Interviewer: The target is ferrous iron transport protein A from a Bacillota bacterium: MPLPFAPIGKQLRIVKIRGEEKNNKHLAALGLVPGESILLMSEQNGAVVINVKESRLGLDRAVSMGIEVVVIA

The starting nanobody, numbered sequentially rather than by an antibody scheme, is: QVQLQESGGGLVQPGGSLRLSCAASGSSLRGYAVGWYRQAPGKQRELVAAIFTSGGTDYADSVKGRFTISRDNAKNTVYLQMNSLKPEDTAVYYCTAARQSSPVEYWGQGTQVTVSS

A model of the two together, with the target as the first chain:
């Protein structure tokens, strides 16, 4: 499911990141890669706040909709 | 539980239009985010359109300006208006629904869209 569709407060695993290579490299530098676990903190109209590792990160709709996740807990 | 049923698929010529419907039963789609995926033969499923509970929408670049997603809560139905159809739009189209209070994602059985001269 797209990241903004995911349940709030559940552990998620990134399964796929769609988009241009340079944008994907930017996300990877922030720790957002397939296999990484994240937590969705909030969602508003596709824009999200997530926890990745020990950091809170805001993603706009264009970025967040390109991140496919599954619920792991 | 929510059950989703797509309808409105069919055969259409290039440049034509179709309107897909995703009708829900068992529960209201109010409070659900709804997406349309498509899967062409030999390809992975791709998200083509989404409508959030807030009414905001999002589209894949390949369909922007041609496809419009809309919601009618009174009919418990989400629509995909597909204009200026191309052979590349040929796929099985699936609607999905999810809500942020649950890990469950609901899927319809799909409707075939074929764009061919």
């Amino acid at each position: 499911m797209p990241l903004p569709f995911a349940p709030i407060g559940k552990q998620l695993r990134i399964v796929k990141i769609r988009g241009e290579e340079k944008n994907n490299k930017h996300l990877a530098a922030l720790g957002l890669v397939p296999g990484e676990s994240i937590l969705l903190m909030s969602e508003q109209n596709g824009a999200v706040v997530i926890n990745v590792k020990e950091s809170r990160l805001g993603l706009d709709r264009a970025v967040s909709m390109g991140i496919e996740v599954v619920v792991i807990a | 539980q929510v059950q989703l049923q797509e309808s409105g698929g069919g055969l259409v010529q290039p440049g034509g239009s179709l309107r897909l419907s995703c009708a829900a039963s068992g529960s209201s789609l109010r409070g659900y985010a709804v997406g349309w995926y498509r899967q062409a033969p030999g390809k992975q499923r791709e998200l083509v359109a989404a409508i959030f509970t807030s009414g905001g929408t999002d589209y894949a670049d390949s369909v922007k300006g041609r496809f419009t997603i809309s919601r009618d809560n009174a009919k418990n139905t989400v629509y995909l208006q597909m204009n200026s159809l191309k052979p590349e739009d040929t796929a099985v189209y699936y609607c999905t629904a999810a809500r942020q209070s649950s890990p469950v994602e609901y899927w319809g059985q799909g409707t075939q869209v074929t764009v061919s001269s």

How does it sit?

Designer: The structures and binding effects here are all predicted, not measured. The binder's Ala33, Ala50, Phe52 and Ala98 gather around target Phe5, on a short helix. CDR2 also meets target Asn45, Arg61 and Met65, while Gln100 in CDR3 hydrogen-bonds to the target backbone at Pro4, Ala6 and Ile8.

Interviewer: What comes of Gly35→Val in CDR1 with Gly56→Tyr in CDR2?

Designer: Predicted affinity rises, and this mutant becomes the reference, the design that subsequent replacements build on and are compared with. Gly35 only grazes target Phe5, whereas valine packs against it and Pro2. Tyr56 rests on target Asn45 in place of a backbone hydrogen bond. The added packing may outweigh lost contacts with target Lys16 and Arg61, though neither replacement can be credited alone.

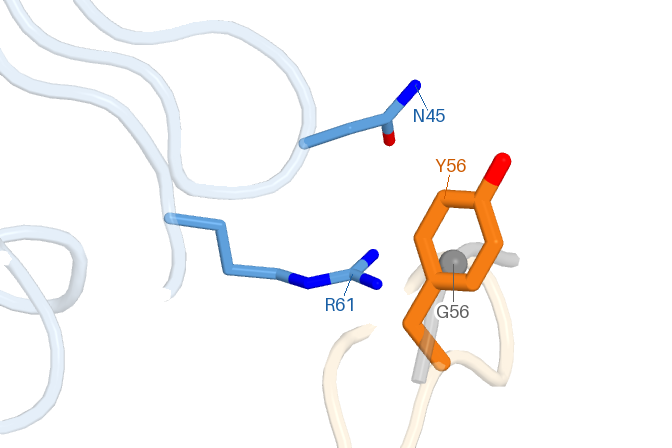
Gly56→Tyr near target Asn45 and Arg61, with the old residue gray, the new one orange and the target's residues blue. The close-ups each come from a single predicted structure, whose polar contacts are dashed; some don't hold up in repeat predictions, and the text doesn't count them.

Interviewer: And Phe52→Leu in CDR2?

Designer: Predicted binding is weaker, so the reference stays. Leucine keeps target Phe5 and Met65 but loses Gly46 and Arg61, plausibly because it fills less space than the ring.

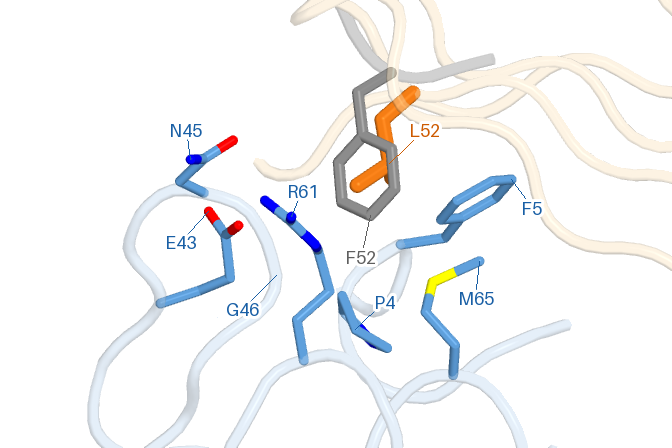
Phe52→Leu amid target Phe5, Gly46, Arg61 and Met65.

Interviewer: What about Phe52→Leu with Tyr56→Val?

Designer: That mutant badly underperforms in silico and has no reliable pose. Shrinking both aromatics may remove too much packing around target Phe5 and Asn45.

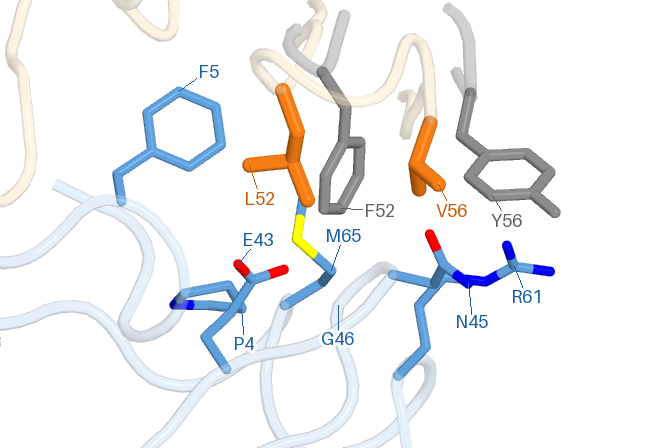
Phe52→Leu and Tyr56→Val with target Phe5, Asn45, Arg61 and Met65.

Interviewer: Asp58→Leu in CDR2 with Gln100→Thr?

Designer: Predicted affinity falls steeply, and the binder cannot be placed with confidence. In the reference, Asp58 lies against target Met65 and Gln100 bonds to the target backbone. Branched threonine may fail to make those bonds, but either replacement could be responsible.

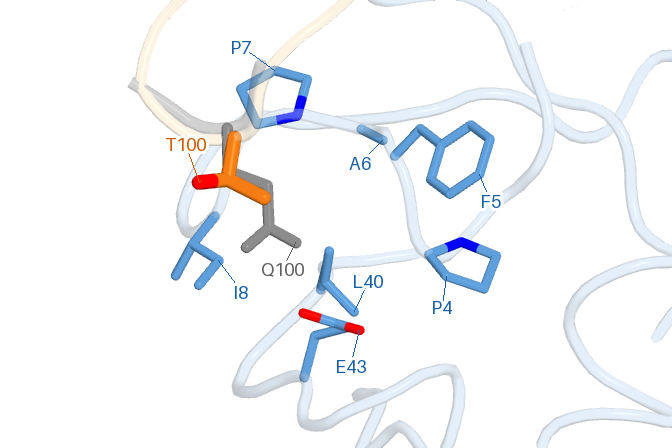
Gln100→Thr, laid onto the reference's pose, near target Pro4, Ala6, Ile8 and Glu43.

Interviewer: How about Gln100→Tyr with Glu105→Gln, both in CDR3?

Designer: Predicted binding is far weaker, again without a trustworthy pose. Tyrosine may fit poorly where glutamine's amide meets the target backbone, and the contact of Glu105 with target Met1 could also suffer.

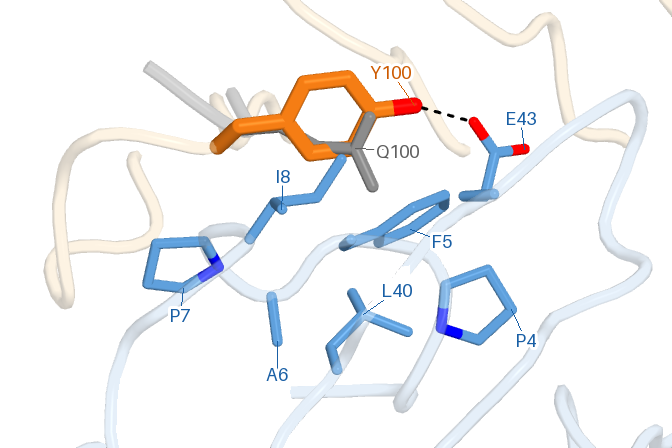
Gln100→Tyr beside target Pro4, Ala6, Ile8 and Glu43.

Interviewer: Phe52→Met with Pro103→Leu in CDR3?

Designer: The pair is expected to reduce affinity greatly. A flexible chain replaces the ring on target Phe5, and the loop loses a rigid proline that lies against target Val71. With no dependable pose, blaming flexibility is only a guess.

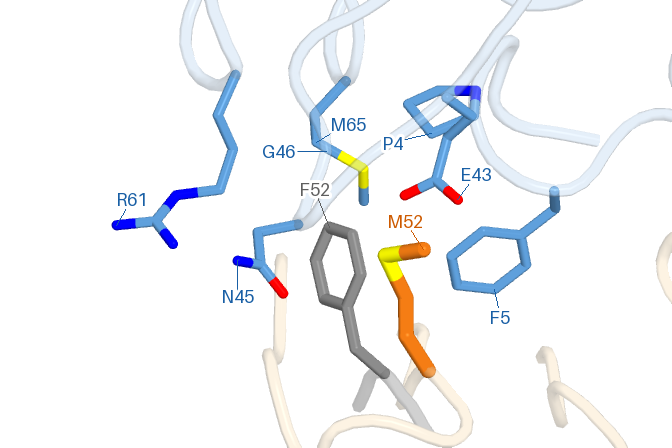
Phe52→Met among target Phe5, Gly46, Arg61 and Met65.

Interviewer: What about Ala33→Gly in CDR1 with Phe52→Leu?

Designer: This mutant outperforms the reference in silico and takes its place. Gly33 largely gives up alanine's contact with target Phe5, while Leu52 keeps the ring's contacts with target Phe5, Arg61 and Met65, though not Gly46. In the framework, Tyr37 gains a hydrogen bond to the backbone of target Met1, and Leu47 meets target Glu68. Since Leu52 alone underperforms, glycine makes the difference in this pairing, perhaps by letting the surfaces settle together.

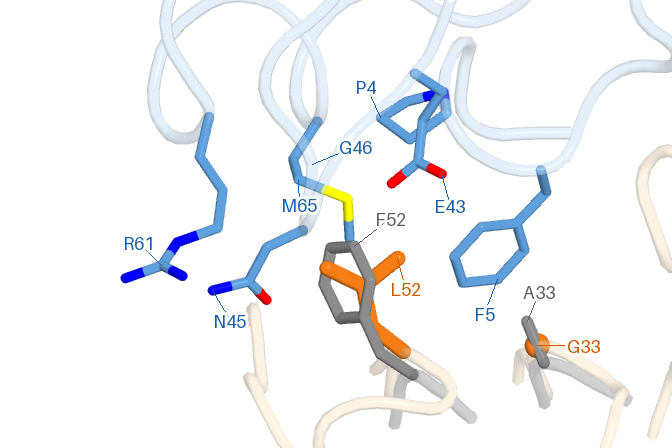
Phe52→Leu and Ala33→Gly with target Phe5, Arg61 and Met65.

Interviewer: And Ala50→Phe in CDR2?

Designer: Predicted affinity falls sharply. Alanine sits against target Phe5, but the ring lies on Met65 instead. Binder Tyr37 loses its bond to target Met1, and Leu47 leaves target Pro2 and Glu68, suggesting that the bulk pries the framework away.

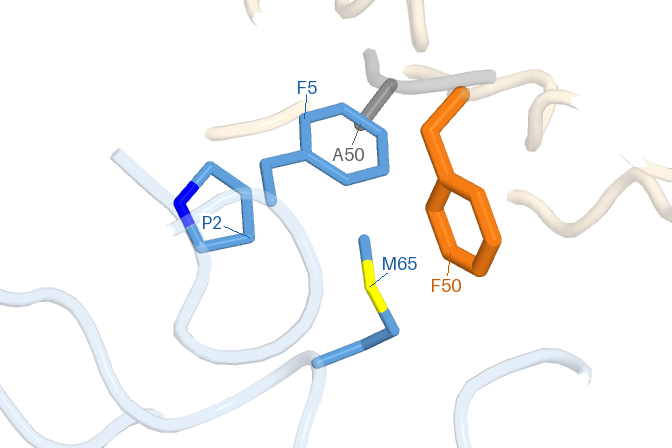
Ala50→Phe near target Pro2, Phe5 and Met65.

Interviewer: Tyr56→Lys with Ala98→Val in CDR3?

Designer: Predicted binding is much weaker. In this reference Tyr56 covers target Arg61 and Met65, whereas lysine loses the methionine and brings a positive charge near the arginine. Val98 packs more closely on target Phe5 than alanine does, but Glu105 leaves target Met1. Repulsion is a plausible cause, though it is not isolated.

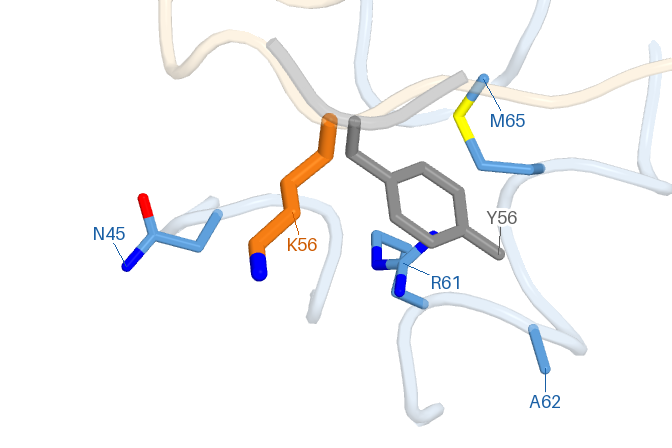
Tyr56→Lys beside target Asn45, Arg61 and Met65.

Interviewer: What does Tyr56→Asp do?

Designer: Predicted affinity is about level, so tyrosine stays. Aspartate forms a salt bridge with target Arg61 and a hydrogen bond to Asn45, but gives up Met65, and binder Leu47 loses target Glu68. The gains and losses seem to cancel.

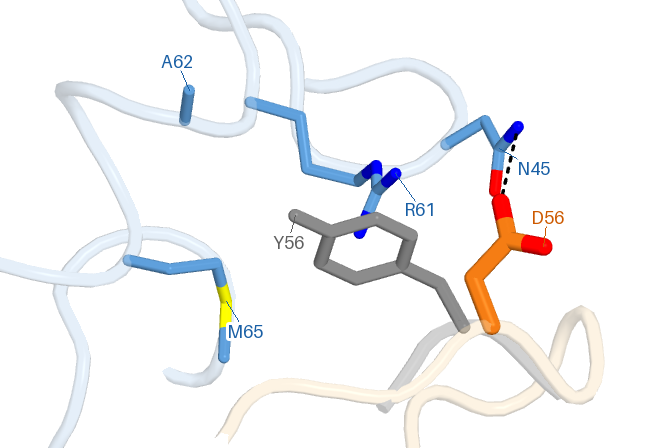
Tyr56→Asp beside target Asn45, Arg61 and Met65.

Interviewer: Asp58→Ser together with Gln100→Phe?

Designer: The mutant underperforms in silico. The reference's salt bridge from Asp58 to target Arg18 becomes an ordinary hydrogen bond. Phe100 retains the contacts with target Ile8 and Glu43, but its ring cannot hydrogen-bond to the backbone of Pro4. Either polar loss could matter.

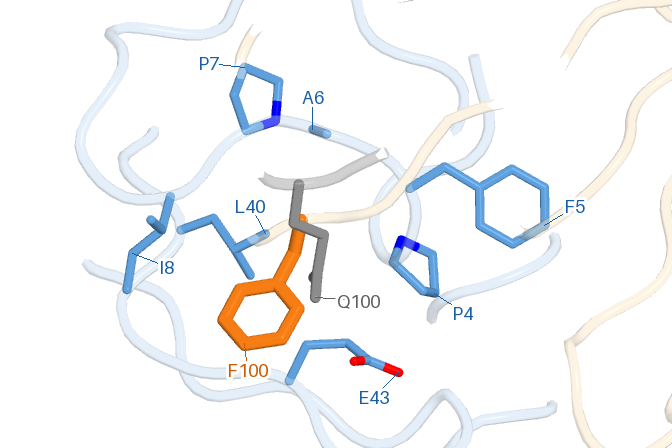
Gln100→Phe with target Pro4, Ile8 and Glu43.

Interviewer: How about Ser54→His in CDR2 with Ser102→Leu in CDR3?

Designer: Predicted affinity falls a long way. Ser54 hydrogen-bonds to target Asn45, which histidine merely brushes. Position 102 hardly reaches target Pro7 with either side chain, so the lost bond is the likelier explanation.

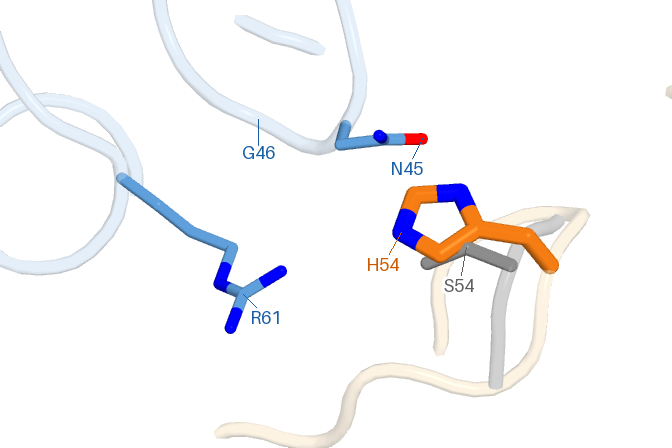
Ser54→His near target Asn45, Gly46 and Arg61.

Interviewer: And Gln100→Asn?

Designer: It is expected to enhance affinity greatly, and the mutant becomes the reference. Asparagine keeps the hydrogen bonds to target Pro4 and Ile8 and the packing against Ile8 and Glu43, and adds a bond to the backbone of Ala6 that the preceding reference lacks. Leu52 also gains target Gly46, and Pro103 gains target Pro7. The same amide on a shorter stem may draw the loop closer.

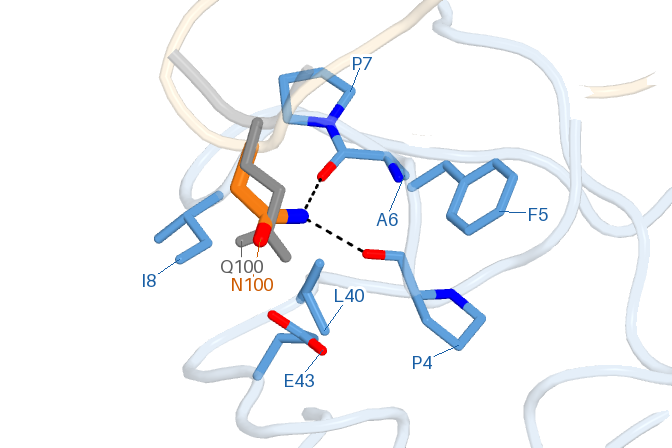
Gln100→Asn beside target Pro4, Ala6, Ile8 and Glu43.

Interviewer: What about Ile51→Met in CDR2?

Designer: Predicted binding is essentially unchanged, and isoleucine stays. Both residues scarcely reach target Phe5, so the position probably contributes little directly.

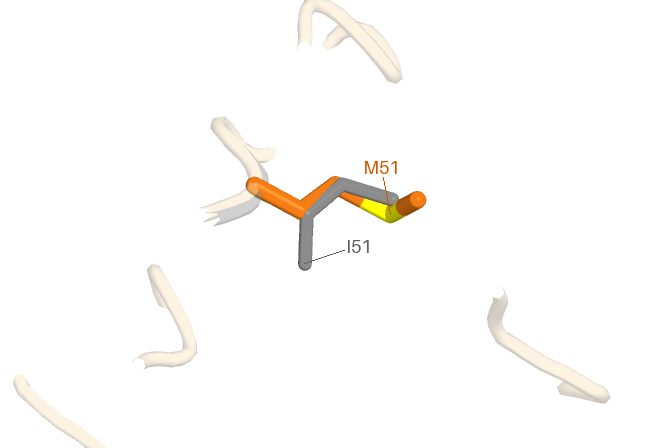
Ile51→Met, with no target residue close enough to be drawn.

Interviewer: Ser54→Asn with Arg99→Phe in CDR3?

Designer: Predicted binding is far weaker. Asn54 loses serine's hydrogen bond to target Asn45. Arg99 skims target Phe5, Ala6 and Pro7, phenylalanine skims only Phe5, and binder Pro103 loses target Pro7. The missing bond echoes the histidine mutant, but a disturbed CDR3 could contribute too.

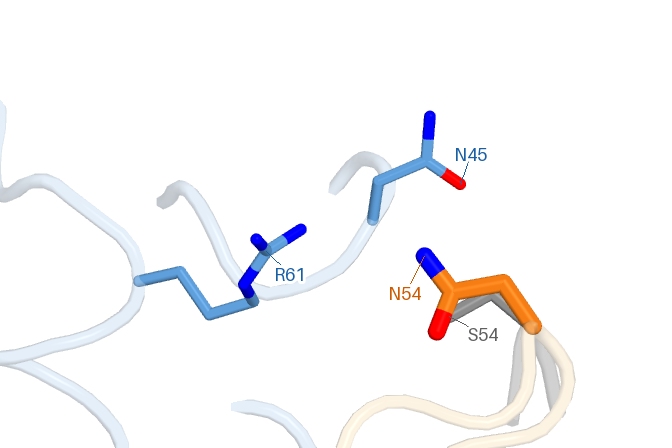
Ser54→Asn near target Asn45 and Arg61.

Interviewer: And Ala50→Trp?

Designer: Predicted affinity falls, so alanine remains. Where alanine touches only target Phe5, tryptophan also reaches Pro2, Arg18 and Met65, and hydrogen-bonds to that methionine's backbone. These contacts do not explain the decline, although crowding would fit both this result and phenylalanine's.

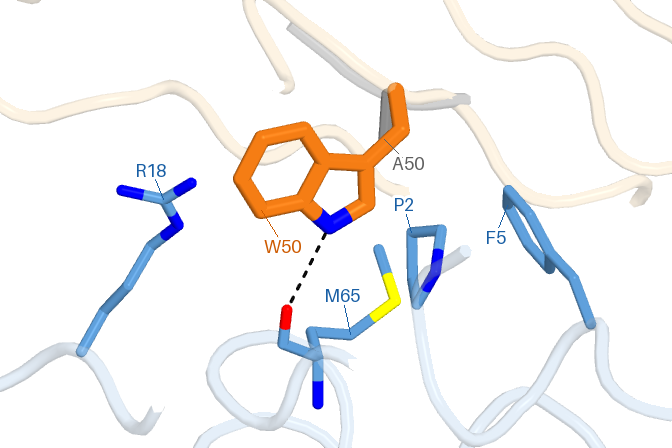
Ala50→Trp among target Pro2, Phe5, Arg18 and Met65.

Interviewer: Which design comes out best overall?

Designer: The one carrying Ala33→Gly, Gly35→Val, Phe52→Leu, Gly56→Tyr and Gln100→Asn. Its interface is confidently modelled, and its predicted binding is far stronger than the starting design's.

Its sequence is: QVQLQESGGGLVQPGGSLRLSCAASGSSLRGYGVVWYRQAPGKQRELVAAILTSGYTDYADSVKGRFTISRDNAKNTVYLQMNSLKPEDTAVYYCTAARNSSPVEYWGQGTQVTVSS

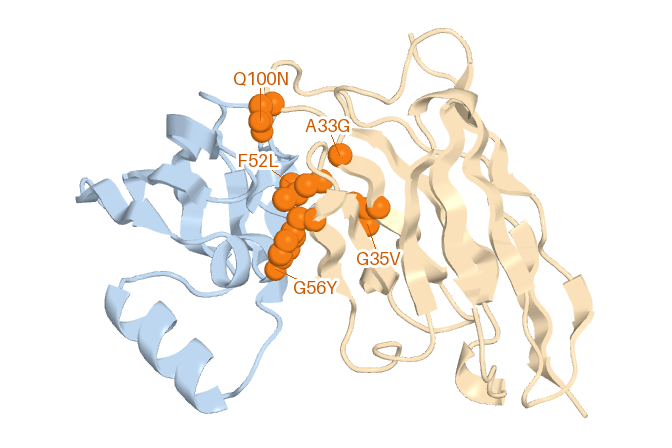
The whole final complex, with the target pale blue, the binder pale orange and the side chains that differ from the start as orange spheres.

Interviewer: So what does this target want from a binder?

Designer: The predictions favor compact nonpolar residues around target Phe5: Val35, Ala50, and Leu52 provided it is paired with Gly33. At binder position 100 they favor asparagine, a short amide that bonds to the target backbone at Pro4 and Ala6.

Along CDR2, they favor Ser54 for its hydrogen bond to target Asn45 and Asp58 for its salt bridge with target Arg18, though both lessons rest on paired replacements. Position 56 can face target Arg61 with either tyrosine's ring or aspartate's negative charge.

They argue against large aromatics at binder position 50 and, less certainly, against a positive charge at 56, larger side chains at 54, and threonine or aromatic rings at 100.